User: An arginine on a strand of the target, a DUF7352 domain-containing protein, meets this nanobody's CDR3 through both hydrogen bonds and a salt bridge.

The target sequence: MKTIHKHRLQTGSEVQKLKLSAEGVVREVTYSQQERLLYVWVEVPAGSLLESNQVERSFRVFMTGDGIPDHAVFAGTAIDMMRPEAYHIFELTE

The starting nanobody: QVQLVESGGGLVQAGGSLRLSCAASGSTSSFSYIGWYRQAPGKQRELVAAIEASGVPVYADSVKGRFTISRGNAKNTVYLQMNSLSVEDTAVYYCAANDPLFGSEDDGDNDVDYWGQGTQVTVSS

Predicted starting complex, target first:
């Protein structure tokens, strides 16, 4: 059985670390107008809340036109419709 | 605004039992999960038990077989039955929940959207 967990990222360009299931698959990213931050929606095995079943996974947010490391893996794009801004989230696998 | 209120903490002798309750109030949504973290003096906060919206429970290895999480008949209540308590279970216990859509701008754990105020559990030898 699977489920979806929600995680938060800030919109800044620094490396951000999330504790996720190693089996977790990012399915969607969204922007929250209310909180001015990003959500990452991760498909995980049910019962993946224990830290002993989690690893640190690293993400960065890039703007359109930014240089992106060749080894970064695309996770998704979220749009702030109000400014407008596009946020491109990549996972850093190294 | 969602608020989580814990009750049932206290002082108990080793080998004894306690039952913690957590009730959600305010503008209530379904939670992706709701459960309990604890923090002992000088230690980091750790997950104790949680129940996912699917009904799947999760327990830390240190409490498995001794603690049971359950939902009450009221839709926004969760209980933690704690049996066979030992001194190592002494901590502040926090109710915690993850909102399926939204969250607070809390600076805490990036997986938890709402925290309760905490209830002290003290186990004496």
């Amino acid at each position: 059985m699977k489920t979806i967990h929600k995680h938060r990222l800030q919109t800044g360009s620094e490396v951000q670390k999330l504790k996720l299931s190693a089996e977790g698959v990012v399915r969607e990213v969204t922007y929250s107008q209310q909180e001015r931050l990003l959500y990452v929606w991760v498909e995980v095995p049910a019962g993946s809340l224990l830290e002993s079943n989690q690893v640190e996974r690293s993400f960065r947010v890039f703007m359109t036109g930014d240089g992106i490391p060749d080894h970064a893996v695309f996770a998704g794009t979220a749009i702030d419709m109000m400014r407008p801004e596009a946020y491109h989230i990549f996972e850093l696998t190294e | 605004q969602v608020q989580l209120v814990e009750s049932g903490g206290g002082l108990v002798q080793a080998g004894g039992s306690l039952r913690l309750s957590c009730a959600a109030s305010g503008s209530t949504s379904s939670f992706s999960y709701i459960g309990w973290y604890r923090q002992a003096p000088g230690k980091q906060r750790e997950l104790v038990a949680a129940i996912e919206a699917s009904g799947v429970p999760v327990y830390a290895d240190s409490v498995k077989g001794r603690f049971t999480i359950s939902r009450g008949n009221a839709k926004n209540t969760v209980y933690l039955q704690m049996n066979s308590l030992s001194v190592e279970d002494t901590a502040v216990y926090y109710c915690a929940a993850n909102d399926p859509l939204f969250g607070s701008e809390d600076d805490g754990d990036n997986d938890v959207d709402y925290w309760g105020q905490g209830t002290q559990v003290t186990v004496s030898s």

What surrounds that arginine?

Expert: It is R8, numbering each chain sequentially rather than by an antibody scheme. CDR3 runs along target K6, H7 and R8 and reaches E35, while CDR1, CDR2 and the framework meet the target loop bearing L49 and L50. All structures and binding changes here come from a model's predictions, not from measurements.

User: Binder D111 hydrogen-bonds to target H7. Claim: the D111S mutant is a better binder than the starting sequence. Agree or disagree?

Expert: Agree, it is predicted to bind better. S111 only grazes target K6, H7 and R8, but binder N98 and N110 gain hydrogen bonds to the target backbone, and binder F102 settles against target E35. A smaller, neutral residue may let the loop lie closer. This mutant becomes the parent sequence.

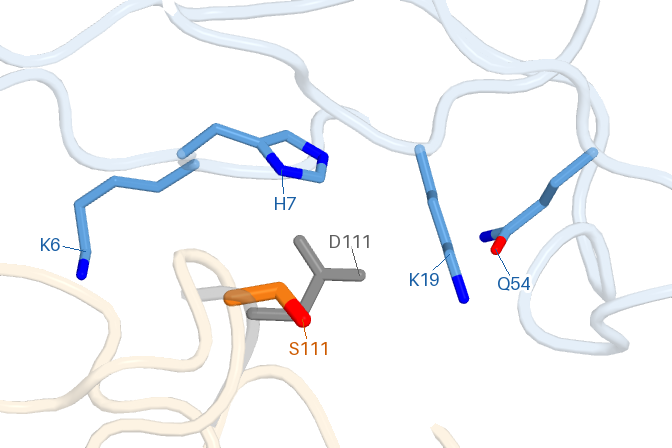
D111S beside target K6, H7 and K19, with the old side chain gray, the new one orange and target residues blue. In every panel, a dashed line is a polar contact in that particular model; the text goes by what most predictions agree on, which may be fewer bonds.

User: Binder G103 makes backbone hydrogen bonds to target E35 and Y39, as binder D109 does to target R8. Hypothetically, would G103R/D109E make binding worse or better?

Expert: Far worse, in the prediction. The nanobody cannot be placed reliably, so its contacts are unknown. Arginine may crowd a turn suited to glycine, but the substitutions are not separated.

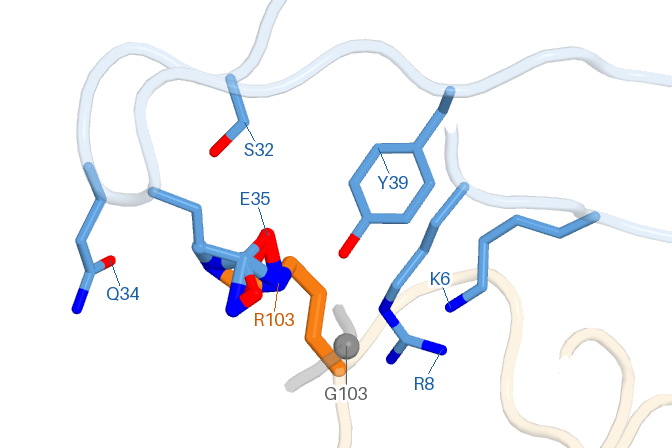
G103R with target residues including Q34, E35 and Y39.

User: Binder Y59 skims target L50, and binder D107 skims target R8. True or false: Y59F/D107E binds less tightly than the parent sequence.

Expert: False; predicted binding is roughly equal. F59 still skims L50, E107 has no lasting contact, and binder F102 comes away from target E35. Both changes are conservative and seem peripheral. The parent sequence stays.

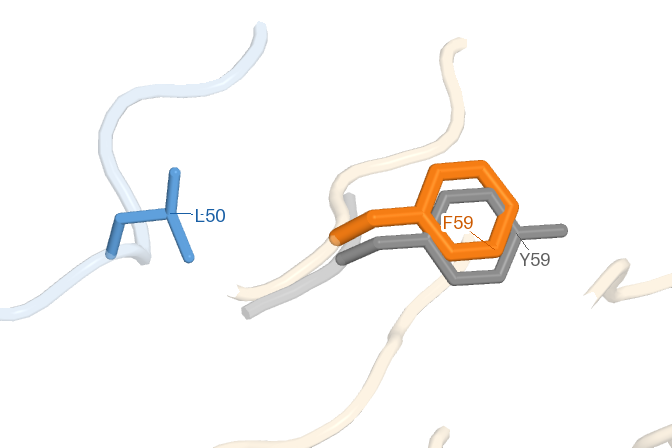
Y59F beside target L50.

User: Binder V58 rests against target G47 and L50. Binder N110 hydrogen-bonds to target H7 and the backbones of R8 and K17, and leans on L18. Any binding penalty from V58W/N110D?

Expert: Yes, a large predicted penalty, with no dependable arrangement of the complex. Tryptophan may be too bulky for valine's place, though this pair cannot assign the blame.

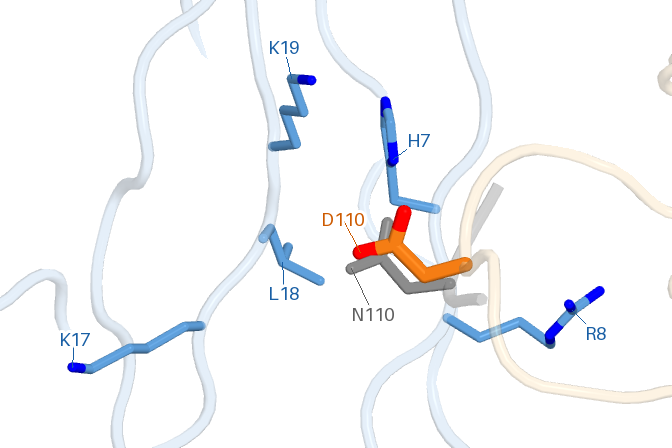
N110D among target H7, R8, K17, L18 and K19.

User: Claim: D109Y, at the binder position whose backbone bonds to target R8, improves on the parent sequence. Agree or disagree?

Expert: Disagree; it is predicted to bind far worse, and no convincing complex forms. A backbone contact does not explain that. Perhaps a large aromatic ring disturbs the loop's shape.

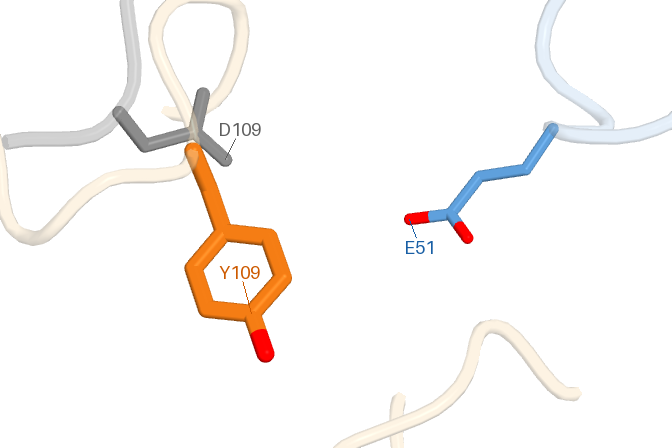
D109Y shown with target E51.

User: Binder F102 lies against target E35 and bonds through its backbone to K6, while binder N110 holds target H7, R8, K17 and L18. Would F102R/N110D make binding worse or better?

Expert: Worse, as modelled. R102 keeps the backbone bond but loses the packing against E35. D110 keeps most contacts, trading the backbone of target K17 for that of K19. Losing the ring is a plausible cause, though not an isolated one.

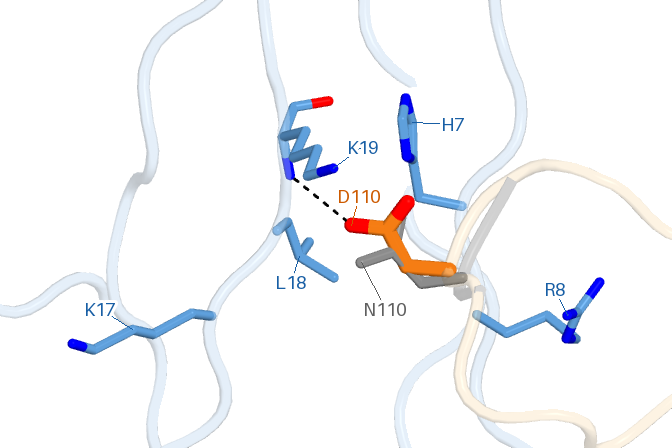
N110D with target H7, R8 and K17 through K19.

User: Binder D99 also bonds through its backbone to target K6. True or false: D99G binds less tightly than the parent sequence.

Expert: True, it is expected to bind less tightly. That bond survives, but binder N110 loses target K17, and binder V58 shifts from target L50 to L49. Glycine may loosen a loop that aspartate helps to shape.

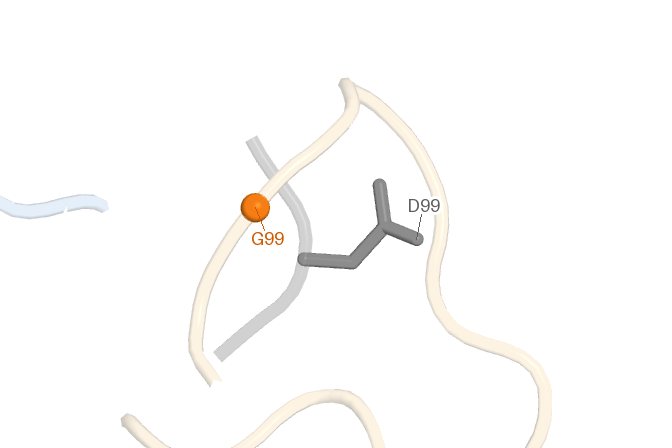
D99G, with no target residue close enough to draw.

User: Binder S54 lightly brushes target M1, as binder D107 does target R8. Any penalty from S54N/D107S?

Expert: None; it's a predicted bonus. N54 still only brushes M1, while S107 now hydrogen-bonds to R8. Binder E52 also gains contact with target L49, and binder V58 leaves target G47. The short hydroxyl's new bond is the likelier help, although either substitution could contribute. Both join the parent sequence.

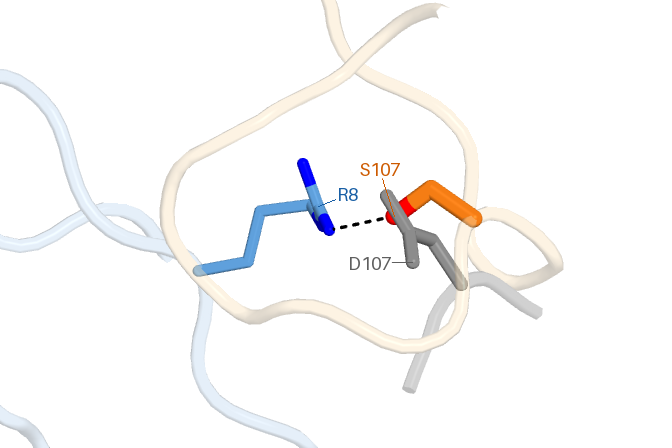
D107S beside target R8.

User: Binder L101 makes glancing contact with target K6 and Y39. Claim: L101F is a better binder. Agree or disagree?

Expert: Disagree; computed binding is about equal. F101 also reaches target W41, but all its contacts remain faint, so the ring probably buries little extra surface. Leucine stays.

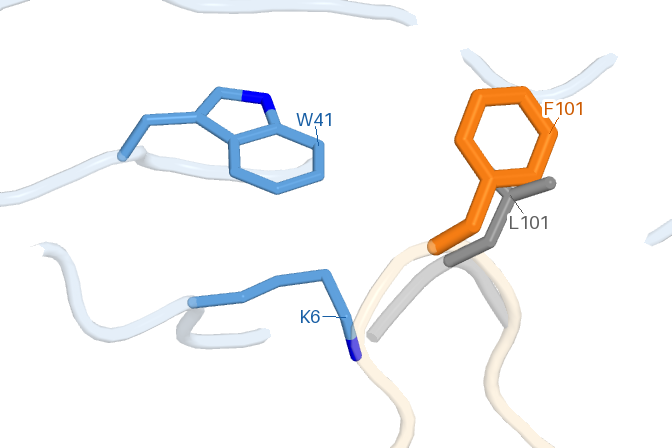
L101F near target K6 and W41.

User: Binder N98 hydrogen-bonds to the backbone of target K6. Hypothetically, would N98Q make binding worse or better?

Expert: Better, by prediction. Q98 keeps that bond and also nestles against K6, probably thanks to its extra methylene. Binder Y33 gains target H5 and binder V58 regains G47, though binder E52 and N110 lose their contacts with target L49 and K17, respectively. N98Q is carried forward.

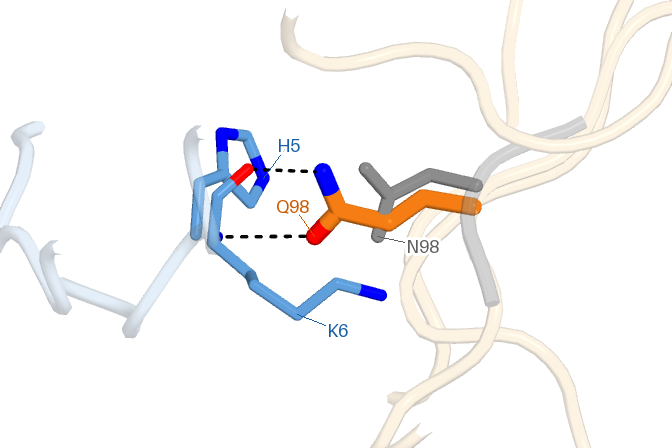
N98Q beside target H5 and K6.

User: Binder E52 now hydrogen-bonds to target H5, and binder P100 just reaches target W41. True or false: E52L/P100I binds less tightly than the parent sequence.

Expert: True, modelled binding weakens. L52 rests on target A46 without the H5 bond, I100 only grazes target K6 and W41, and binder V58 loses target G47. The cost could lie in the missing polar partner, the loss of proline's rigidity, or both.

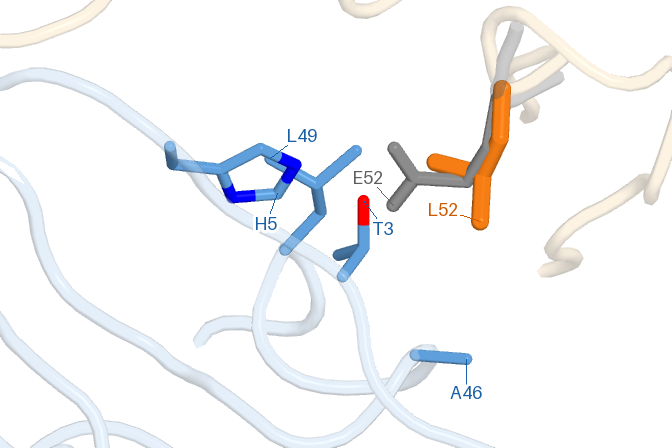
E52L among target T3, H5, A46 and L49.

User: Binder E105 sits at the fringe of target E35 and L37, and binder N110 still engages target H7, R8 and L18. Any penalty from E105A/N110D?

Expert: None; predicted binding improves, and both enter the parent sequence. D110 keeps the same partners, and A105 lightly touches target R8, E35 and L37, so contacts explain little. Removing an acid near E35 may ease repulsion, and adding one near R8 may attract. N110D is evidently tolerable here, which casts more suspicion on V58W and F102R in the earlier pairs.

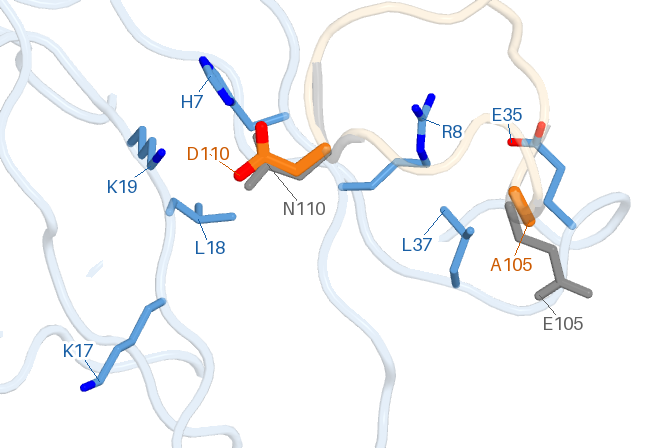
E105A/N110D with target residues including H7, R8, L18, E35 and L37.

User: Binder Q98 lies against target K6 and bonds to its backbone. Claim: Q98E beats the parent sequence. Agree or disagree?

Expert: Disagree; it is predicted to bind far worse. E98 keeps the backbone bond, but its packing moves from K6 to target H5, where it also hydrogen-bonds. Those contacts hardly explain so large a drop. Partly burying a charge may be costly, even beside a lysine.

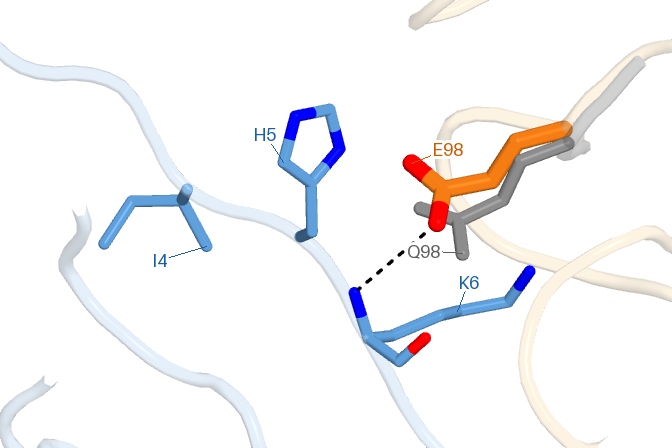
Q98E beside target I4, H5 and K6.

User: The backbone of binder S104 hydrogen-bonds to target E35. Would S104D make binding worse or better?

Expert: Worse, as computed. D104 loses that bond and only skirts target R8 and E35, while binder V58 loses contact with target L49. Repulsion between the new carboxylate and E35 is a likely reason.

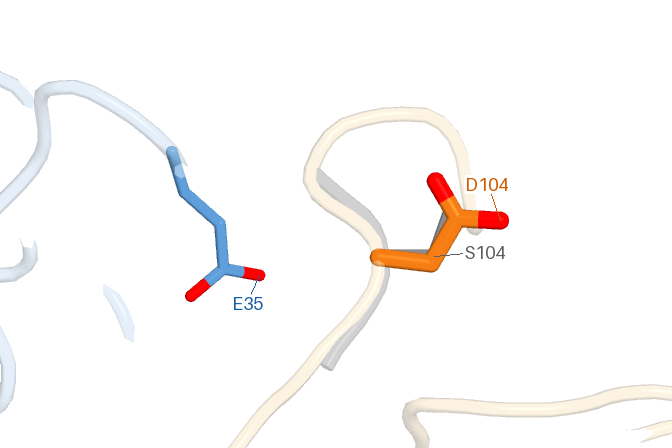
S104D beside target E35.

User: Binder D109 and D110 both make backbone bonds to target R8, and D110 also contacts target H7 and L18. True or false: D109S/D110N binds less tightly.

Expert: False; expected binding is roughly equal, so the parent sequence stands. Those contacts persist, N110 also leans on R8, and binder G103 and S104 add backbone bonds to target Y39 and R8, respectively. Neither acid seems essential, though the added contacts may offset some lost attraction.

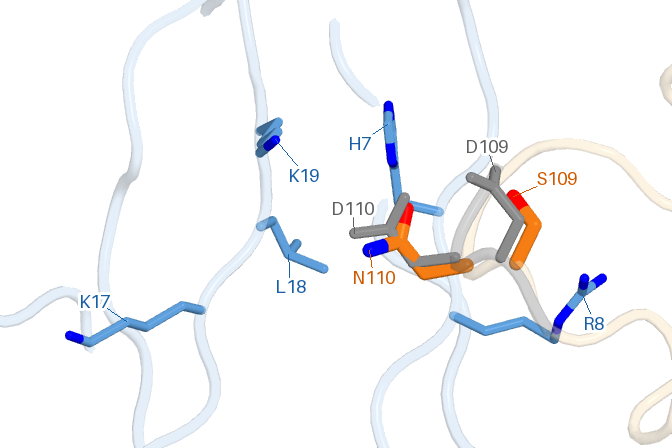
D109S/D110N with target H7, R8, K17, L18 and K19.

User: Binder D113 forms salt bridges with target K6 and R8. Any penalty from D113W?

Expert: Yes, a heavy predicted penalty, and the nanobody finds no reliable position. Tryptophan removes the charge that pairs with both basic residues and adds bulk, either of which could disrupt the interface.

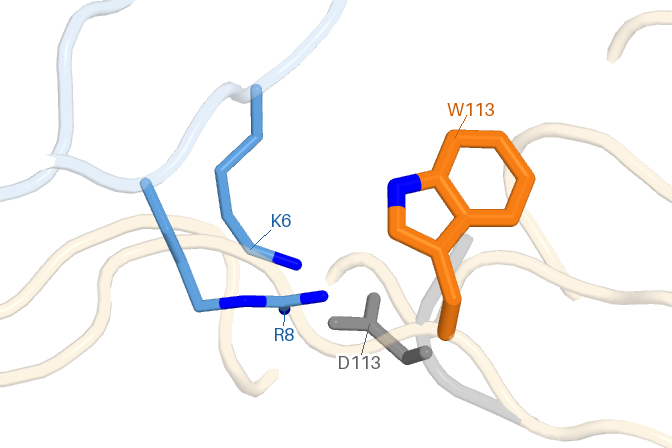
D113W laid onto the parent sequence's pose, beside target K6 and R8.

User: Back to binder Q98, with its packing and hydrogen bond to target K6. Claim: Q98K is a better binder. Agree or disagree?

Expert: Disagree; predicted binding is far worse, with no trustworthy complex to inspect. Lysine may repel K6, and it cannot accept a hydrogen bond as an amide can. Since glutamate also fares badly, this position appears to prefer a neutral amide.

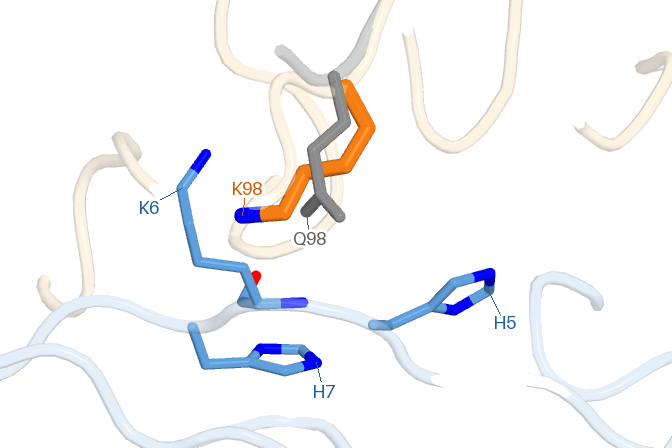
Q98K laid onto the parent sequence's pose, beside target H5, K6 and H7.

User: Which design comes out best overall?

Expert: The one carrying S54N/N98Q/E105A/D107S/N110D/D111S. It is predicted to bind far better than the starting nanobody, with a confidently modelled interface.

Its sequence: QVQLVESGGGLVQAGGSLRLSCAASGSTSSFSYIGWYRQAPGKQRELVAAIEANGVPVYADSVKGRFTISRGNAKNTVYLQMNSLSVEDTAVYYCAAQDPLFGSADSGDDSVDYWGQGTQVTVSS

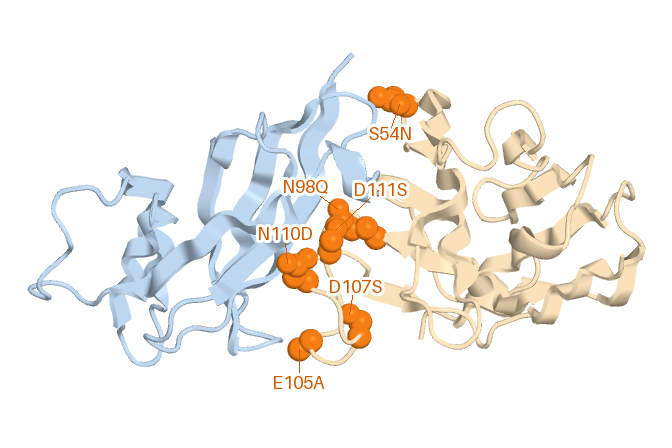
The final complex, with the target pale blue, the binder pale orange and side chains that differ from the start as orange spheres.

User: What does this target want from a binder?

Expert: The predictions favor a CDR3 that follows target K6, H7 and R8, held by backbone hydrogen bonds from binder positions 99, 102, 109, 110 and 112. Among binder side chains, they favor aspartate at 113 to pair with K6 and R8, neutral glutamine at 98 against K6, and a small serine at 111. Aspartate or asparagine can serve at 110. Paired substitutions give weaker support to a hydroxyl at 107, alanine at 105, an aromatic ring at 102 and a polar partner for target H5 at 52. Binder Y33, L47 and V58 supply hydrophobic cover for the target's L49 and L50 patch.

The predictions disfavor either charge at binder position 98, an acid at 104 beside target E35, glycine at 99, and bulky aromatics at 109 or 113. Large residues at 58 and 103 are also suspect, though neither is tested alone. Much of this interface runs through backbone, so side chains that preserve the loop's shape appear to matter alongside those that touch the target.